Side-chain swaps in a minibinder against a nucleotidyltransferase domain-containing protein

The target is a nucleotidyltransferase domain-containing protein from a Deltaproteobacteria bacterium.

Target sequence: MLRVHPLSRCASRHRSRRCLLGCPGPGGPACRGEDSSVGEDSAPSRAVARWLARRLPALLRRYGVEAAYLFGSWARGEADRLSDIDLIVVARSRRPFVDRFRDFPELLRAPAGIELLIYTPDEFARLRRTNRFVRHVLREAKRVV

Starting binder sequence: QNAEYFEEIMRIVRKYKGDPERMIEVFEEQLERLSREGKIERQAKKIFRYNFLMLFDDIAAEQ

In silico complex, binder last:
Amino acid sequence: MLRVHPLSRCASRHRSRRCLLGCPGPGGPACRGEDSSVGEDSAPSRAVARWLARRLPALLRRYGVEAAYLFGSWARGEADRLSDIDLIVVARSRRPFVDRFRDFPELLRAPAGIELLIYTPDEFARLRRTNRFVRHVLREAKRVV
Amino acid sequence: QNAEYFEEIMRIVRKYKGDPERMIEVFEEQLERLSREGKIERQAKKIFRYNFLMLFDDIAAEQ
Repeated sequence: MLRVHPLSRCASRHRSRRCLLGCPGPGGPACRGEDSSVGEDSAPSRAVARWLARRLPALLRRYGVEAAYLFGSWARGEADRLSDIDLIVVARSRRPFVDRFRDFPELLRAPAGIELLIYTPDEFARLRRTNRFVRHVLREAKRVV
Repeated sequence: QNAEYFEEIMRIVRKYKGDPERMIEVFEEQLERLSREGKIERQAKKIFRYNFLMLFDDIAAEQ
């Protein structure tokens, strides 16, 4: 039936929401729905969508990354106003994985929360073939550059 | 920095090797603890989770 993998645990066990670690935090159940500037965006932020389509690829090219992939709720078309941006970046780095995001300060200024999974080219080549988490993520991912 | 805290969490999590559900639960408990203590930046919480997920298969296979 169910095999114990962190993704399935995160997504299904304790919450009513499906979560692939890019799932909503405390803001998920309640939107900040009443804003006085209502008119165009009762759905996922158009500003975020535009940034993803326009600004993000330009930034990534300026950083000289080898590749990048959008995943999570934005890639699945399930994003809402509070959804984080989940991004895999393939680029060289000498930092430990958990600190690599520090090399991309302009990405951290995204118009929504952003999660950066930065793999070196050698790591990515290996992990996309062998690692269940990376393979799972890439099934839904959309290439940005 | 973050690498030191991540290793602190993993030292604890590895005590539950052989119990994948418990490993996941303990990881989340420790991550939330360090986050509440202000030791892990908000931007890093999900990165910690993704790093754990990336390593999980390797740790589970060490048996």

Every structure and every effect on binding described here is computed rather than measured.

Mutant 1. Y50F and D57G together lower predicted affinity relative to the starting binder, which remains the reference, the best design so far and the basis for the next mutant. Both swaps lie in the binder's third helix. Tyr50 packs against the target's Leu21, Phe71, Leu117 and Phe133 and hydrogen-bonds to its Asp86, while Asp57 forms a salt bridge with target Arg132. Phenylalanine lacks the hydroxyl and glycine lacks the charge, so either swap could be costly. The mutant has no reliable pose to help distinguish them.

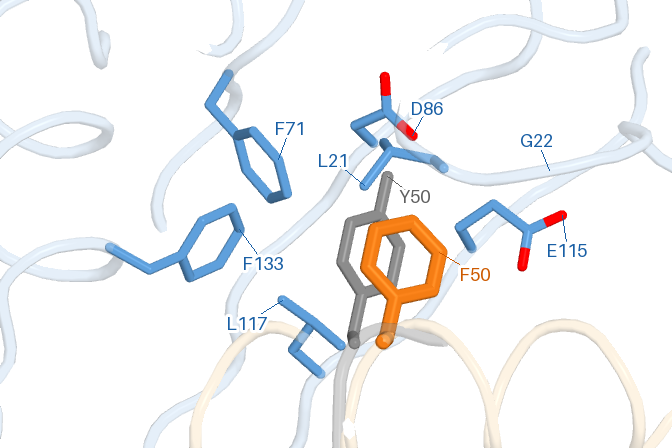
Y50F near target Phe71, Asp86, Leu117 and Phe133, with the old side chain in gray, the new one in orange and target residues in blue. Only one of the repeated predictions is pictured each time, with dashes for its possible hydrogen bonds; a bond that most other predictions lack is treated as absent in the text.

Mutant 2. With I24T, computed binding is about the same. Ile24, in the binder's second helix, rests against target Pro6, whereas the smaller, more polar threonine only grazes the target's Pro6, Arg9 and Leu20. The salt bridge from binder Glu21 to target Arg9 also disappears. Neither lost contact seems essential, and the reference is unchanged.

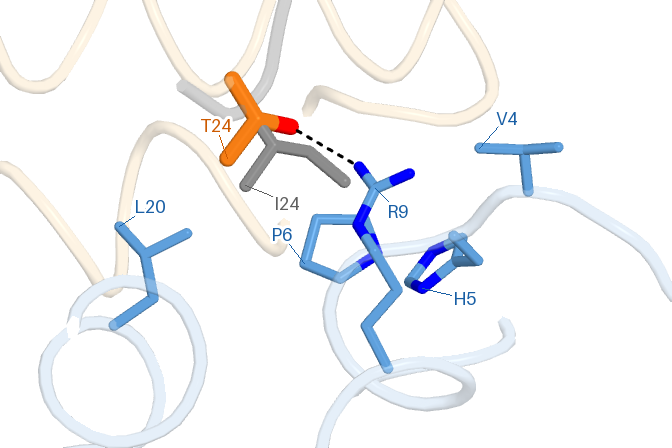
I24T beside target Pro6, Arg9 and Leu20.

Mutant 3. When I24T is combined with N51R, predicted affinity rises. Thr24 now lies against target Leu20, and binder Met54 gains a contact with target Phe133. Arg51, in the third helix, touches the same target residues as the asparagine did, Phe97 and Val98. Since I24T alone was neutral, N51R is the likelier source of the gain, perhaps because its long carbon chain covers these hydrophobic residues better. Both swaps enter the reference.

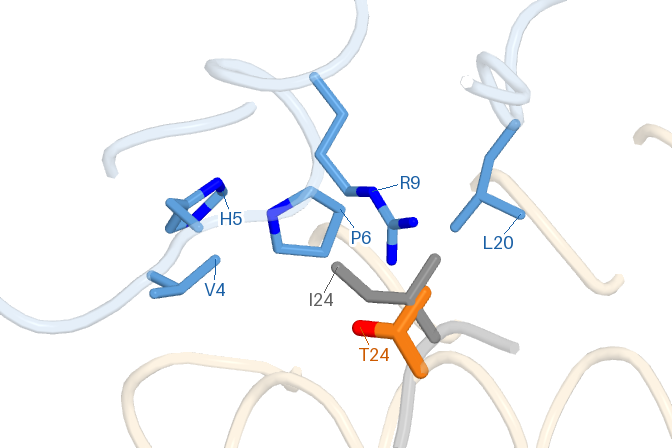
I24T with target Val4, His5, Pro6, Arg9 and Leu20.

Mutant 4. R51Y raises predicted affinity again. The partners of binder position 51 are still the target's Phe97 and Val98, although binder Met54 gives up its own contact with Phe97. The contacts alone do not explain the improvement. A reasonable inference is that a broad, rigid aromatic ring suits this nonpolar surface better than a flexible, charged chain. Tyr51 is carried forward.

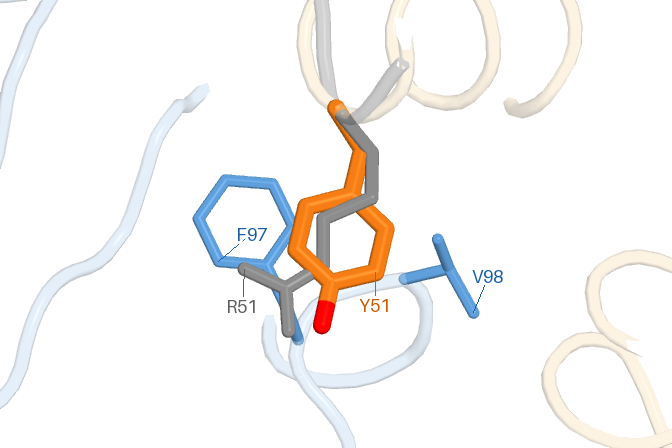
R51Y against target Phe97 and Val98.

Mutant 5. Computed binding goes up with M54Q. Met54, in the binder's third helix, packs against the target's Tyr119 and Phe133 and hydrogen-bonds through its backbone to target Asn131. Glutamine, of similar length and flexibility, preserves all of this and adds a hydrogen bond to Tyr119. That addition apparently outweighs the loss of a hydrogen bond from binder Asn2 to the backbone of target Val98. This mutant becomes the reference.

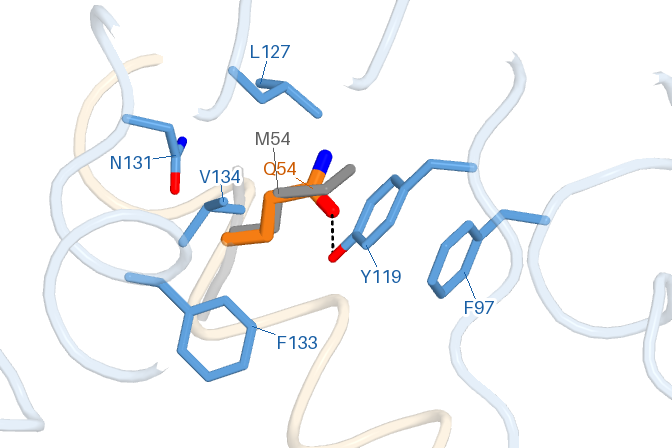
M54Q among target Tyr119, Asn131 and Phe133.

Mutant 6. R49W leaves predicted affinity essentially unchanged. In the reference, Arg49 of the binder's third helix only brushes target Leu20, and the tryptophan finds no lasting partner. A large hydrophobic side chain seems to offer little where it has no target surface to cover. Arg49 stays.

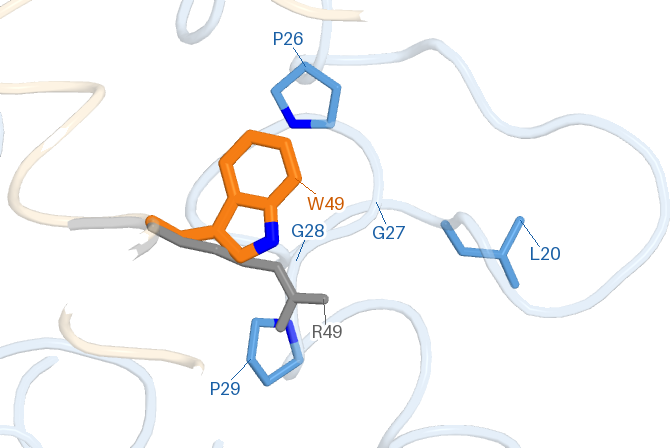
R49W near target Leu20 and the stretch from Pro26 to Pro29.

Mutant 7. Predicted affinity falls steeply with N2F and E41D. Asn2, in the binder's first helix, lies against the target's Val98 and Asp99 and hydrogen-bonds to the latter, a bond that a phenyl ring cannot make. Glu41, in a binder loop, forms a salt bridge with target Arg102, which the shorter aspartate may not reach. No trustworthy pose emerges, and this pair alone cannot show which swap matters more. Neither is kept.

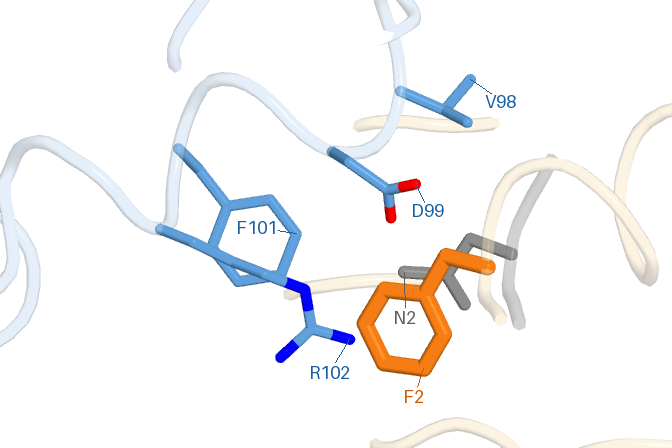
N2F near target Val98, Asp99, Phe101 and Arg102.

Mutant 8. R42E with Y51N sends computed binding far down. Binder position 42, in the third helix, has no persistent target contact with either charge. Asn51 still touches the target's Phe97 and Val98, but offers much less surface than tyrosine. Binder Glu41 loses its salt bridge to target Arg102, and binder Ile47 leaves target Phe101. New contacts from binder Gln54 to target Phe97 and from binder Asp57 to target His5 do not compensate. Losing the ring is a plausible cause, given mutant 4, but the charge reversal beside Glu41 may contribute. Both swaps are discarded.

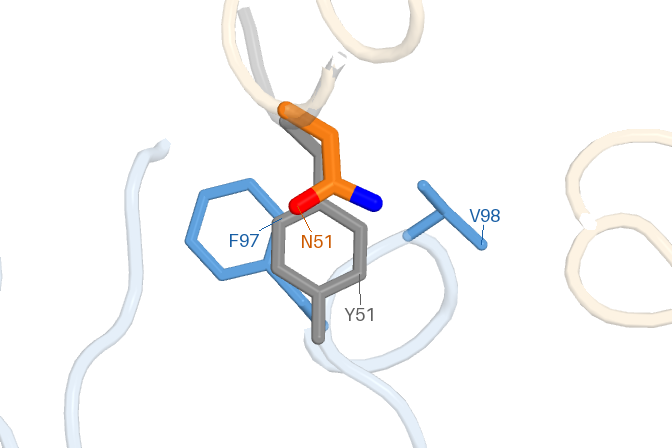
Y51N beside target Phe97 and Val98.

Mutant 9. Q54H brings a large fall in predicted affinity. Histidine retains the hydrogen bond to target Tyr119 and the packing on Tyr119 and Phe133. However, the backbone hydrogen bond to target Asn131 is gone, and binder Phe56 comes away from the target's His5 and Pro6. Bonding to Tyr119 is therefore not enough, and the rigid ring may keep this end of the helix from seating properly. The reference keeps Gln54.

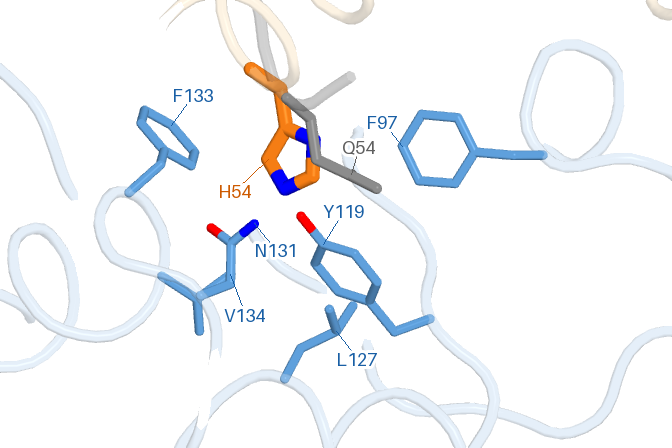
Q54H with target Tyr119, Asn131 and Phe133.

Mutant 10. For K46V together with Q54M, computed binding goes down sharply. Lys46, in the binder's third helix, forms a salt bridge with target Asp84 and lies against target Glu115, and valine has neither the charge nor the reach to replace it. Methionine undoes the swap that added a hydrogen bond to target Tyr119. The mutant cannot be placed on the target with confidence. Earlier designs accommodated Met54, so K46V probably shares responsibility, although it is not tested alone. The pair is dropped.

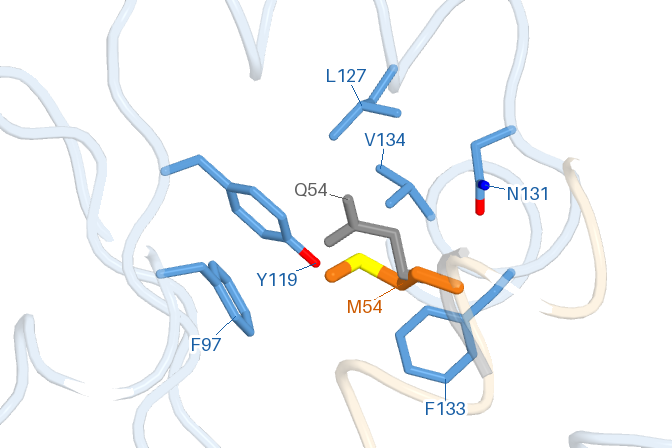
Q54M near target Phe97, Tyr119, Asn131 and Phe133.

Mutant 11. The swaps Q54Y and F56T greatly reduce predicted affinity. Tyrosine puts a bulky ring where the binder's slender Gln54 meets the target's Tyr119, Asn131 and Phe133. Threonine removes the ring with which Phe56, also in the third helix, covers the target's His5 and Pro6. Crowding at one site and lost packing at the other are both plausible, but the pose is too uncertain to confirm either. The reference stands.

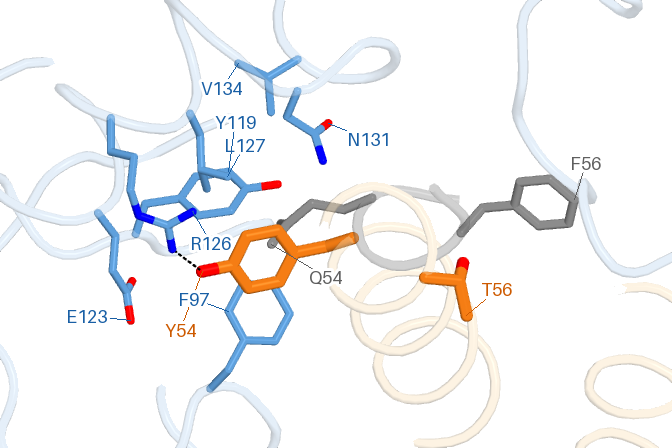
Q54Y and F56T, shown with target residues including Tyr119, Leu127 and Asn131.

Mutant 12. With F56I alone, predicted affinity falls. Isoleucine is hydrophobic, yet it holds neither of phenylalanine's target partners, His5 and Pro6. The binder shifts, bringing its Leu53 against target Leu7 and restoring the hydrogen bond from its Asn2 to the backbone of target Val98, without recovering the loss. Histidine and proline both stack well against aromatic rings, which suggests that shape and reach matter here as well as hydrophobicity. Phe56 is retained.

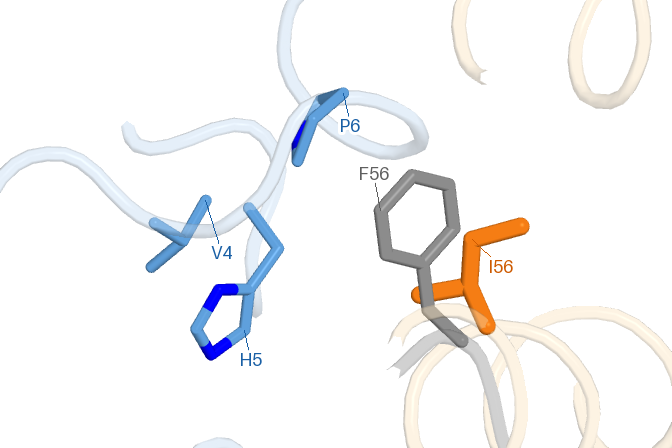
F56I beside target Val4, His5 and Pro6.

Mutant 13. Computed binding goes down a long way with F56V. Like isoleucine, valine makes no sustained contact with the target, and this time binder Leu53 also loses its packing on target Pro6. The larger penalty for the smaller side chain fits the idea that position 56 must reach across to the target's His5 and Pro6. The swap is not adopted.

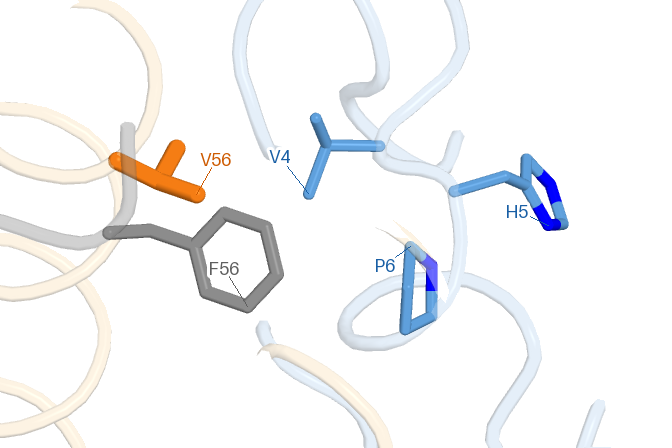
F56V near target Val4, His5 and Pro6.

Mutant 14. Combining K46G and Q54D causes a severe fall in predicted affinity, and no dependable pose is found. Glycine removes the binder's salt bridge to target Asp84 and tends to destabilize a helix. Aspartate is shorter than glutamine and would bring a negative charge close to the target's aromatic Tyr119 and Phe133. Either swap could account for the result, and neither goes forward.

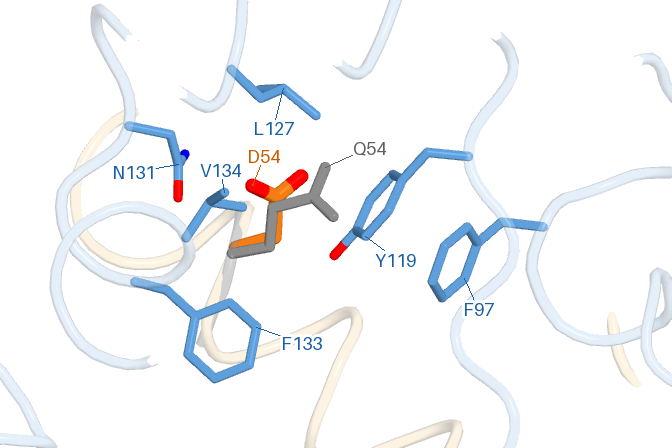
Q54D overlaid on the reference pose, with target Tyr119, Asn131 and Phe133.

Mutant 15. A3S and E41D leave computed binding roughly level. In the binder's first helix, Ser3 keeps alanine's packing on target Pro96 and adds a hydrogen bond from its own backbone to target Asp99. Asp41 loses the salt bridge to target Arg102. Meanwhile, binder Asn2 and Gln43 gain hydrogen bonds to the target backbone at Val98 and Ile114, respectively. Either the salt bridge is dispensable or these gains offset it. The result casts suspicion on N2F in mutant 7, though Ser3 could be masking a cost of Asp41. The reference does not change.

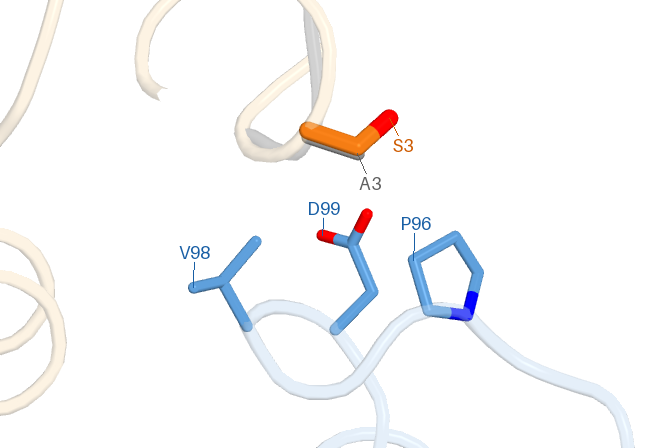
A3S with target Pro96, Val98 and Asp99.

Mutant 16. Under Q54I, predicted affinity falls a great deal, and the binder's placement becomes uncertain. Isoleucine cannot form glutamine's side-chain hydrogen bond to target Tyr119. Methionine could not either, yet it was accommodated, so branching close to the backbone may be a further problem at this site. Gln54 remains.

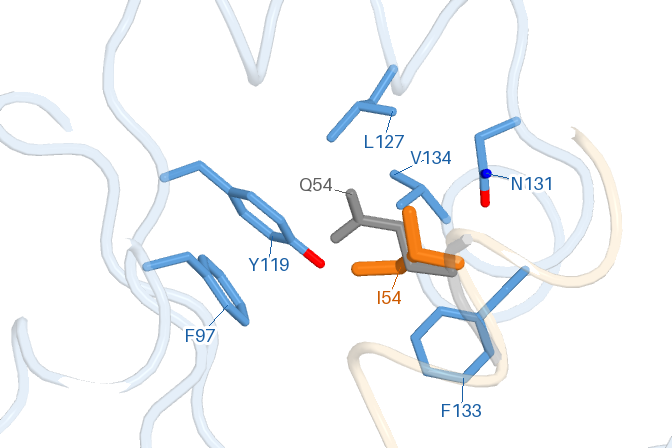
Q54I among target Tyr119, Leu127, Asn131 and Phe133.

Mutant 17. D57F lowers computed binding. The binder trades its salt bridge with target Arg132 for ring packing against Arg132 and Phe133. Its pose shifts, and its Phe56 loses hold of the target's His5 and Pro6. The new hydrophobic contact apparently does not repay the loss of both the charge pair and the neighboring ring's packing, so Asp57 is kept.

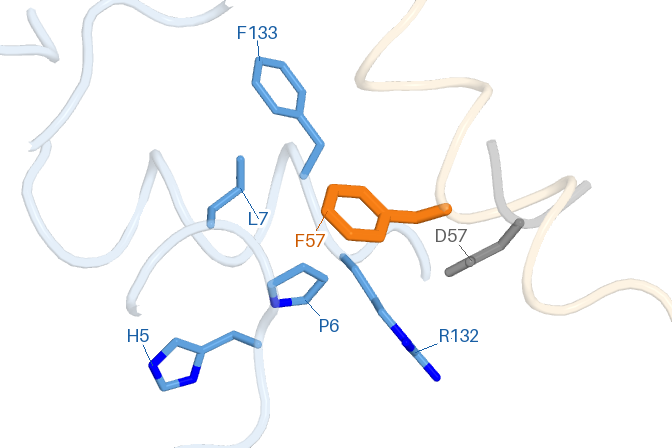
D57F with target His5, Pro6, Arg132 and Phe133.

Mutant 18. Predicted affinity falls sharply with Y50A. In the reference, binder Tyr50 packs against the target's Phe71, Asp86, Glu115, Leu117 and Phe133 and hydrogen-bonds to Asp86. Alanine touches only Leu117, and the binder moves. The tyrosine thus appears to be an anchor, with its ring filling a largely hydrophobic site and its hydroxyl pairing with an acid. It stays in the reference.

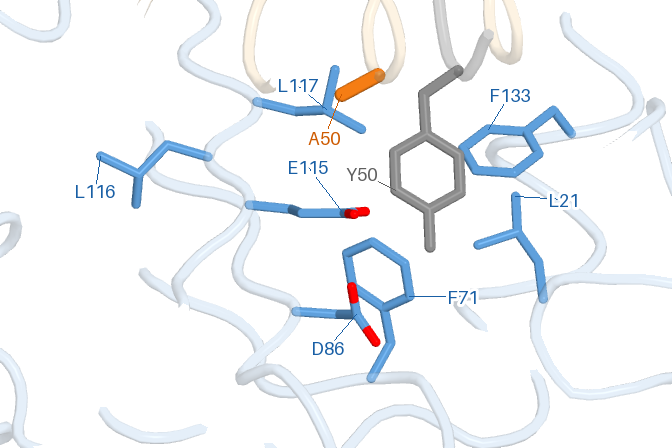
Y50A near target Phe71, Asp86, Glu115, Leu117 and Phe133.

Mutant 19. With Q54W, computed binding goes far down. Tryptophan packs against the target's Phe97, Tyr119, Glu123 and Leu127, and binder Asn2 regains its hydrogen bond to the backbone of target Val98. Position 54, however, loses its hydrogen bonds to the target's Tyr119 and Asn131 and its contact with Phe133. The large ring seems unable to sit where glutamine does, and its new packing is a poor substitute. The swap is rejected.

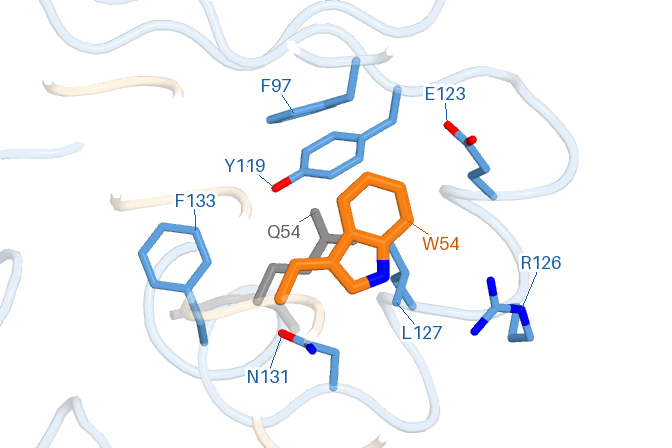
Q54W with target Phe97, Tyr119, Glu123 and Leu127.

The best design overall is mutant 5, which differs from the starting binder by I24T, N51Y and M54Q. Its predicted affinity is far higher than at the start, and its interface is modelled with confidence.

Final binder sequence: QNAEYFEEIMRIVRKYKGDPERMTEVFEEQLERLSREGKIERQAKKIFRYYFLQLFDDIAAEQ

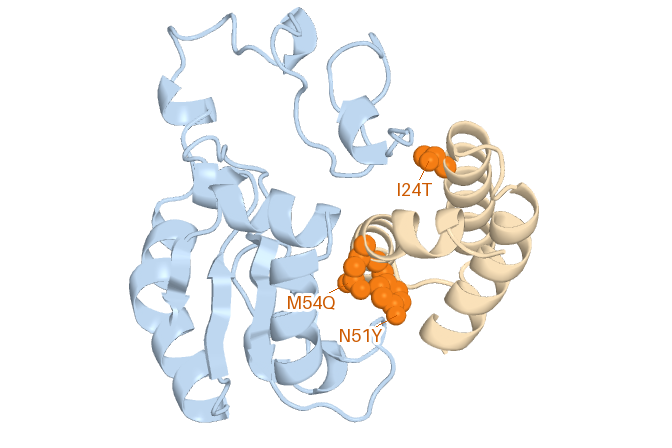
The final complex, with the target in pale blue, the binder in pale orange and the side chains that differ from the start as orange spheres.

Against this target, the predictions favor an interface carried mainly by the binder's third helix, with three aromatic side chains. Tyr50 sits among the target's Phe71, Leu117 and Phe133 and bonds to its Asp86. Tyr51 covers target Phe97 and Val98, alongside binder Ile47, and Phe56 reaches target His5 and Pro6. Position 54 does best with glutamine, which is unbranched near the backbone and can hydrogen-bond to target Tyr119 while the binder's backbone stays bonded to target Asn131.

Around this core, the predictions favor an acid at binder position 57, facing target Arg132. Lys46, opposite target Asp84, and Asn2, opposite target Asp99, also look worth keeping, although each was changed only together with another residue. Binder positions 24 and 49 tolerate the swaps tried, as do 3 and 41 when changed together.

The predictions argue against cutting Tyr50 down to alanine, replacing Phe56 with a smaller aliphatic side chain, placing a ring or isoleucine at position 54, and trading the charge at position 57 for hydrophobic bulk. Extra bulk appears useful where it covers a nonpolar patch without displacing the contacts around it.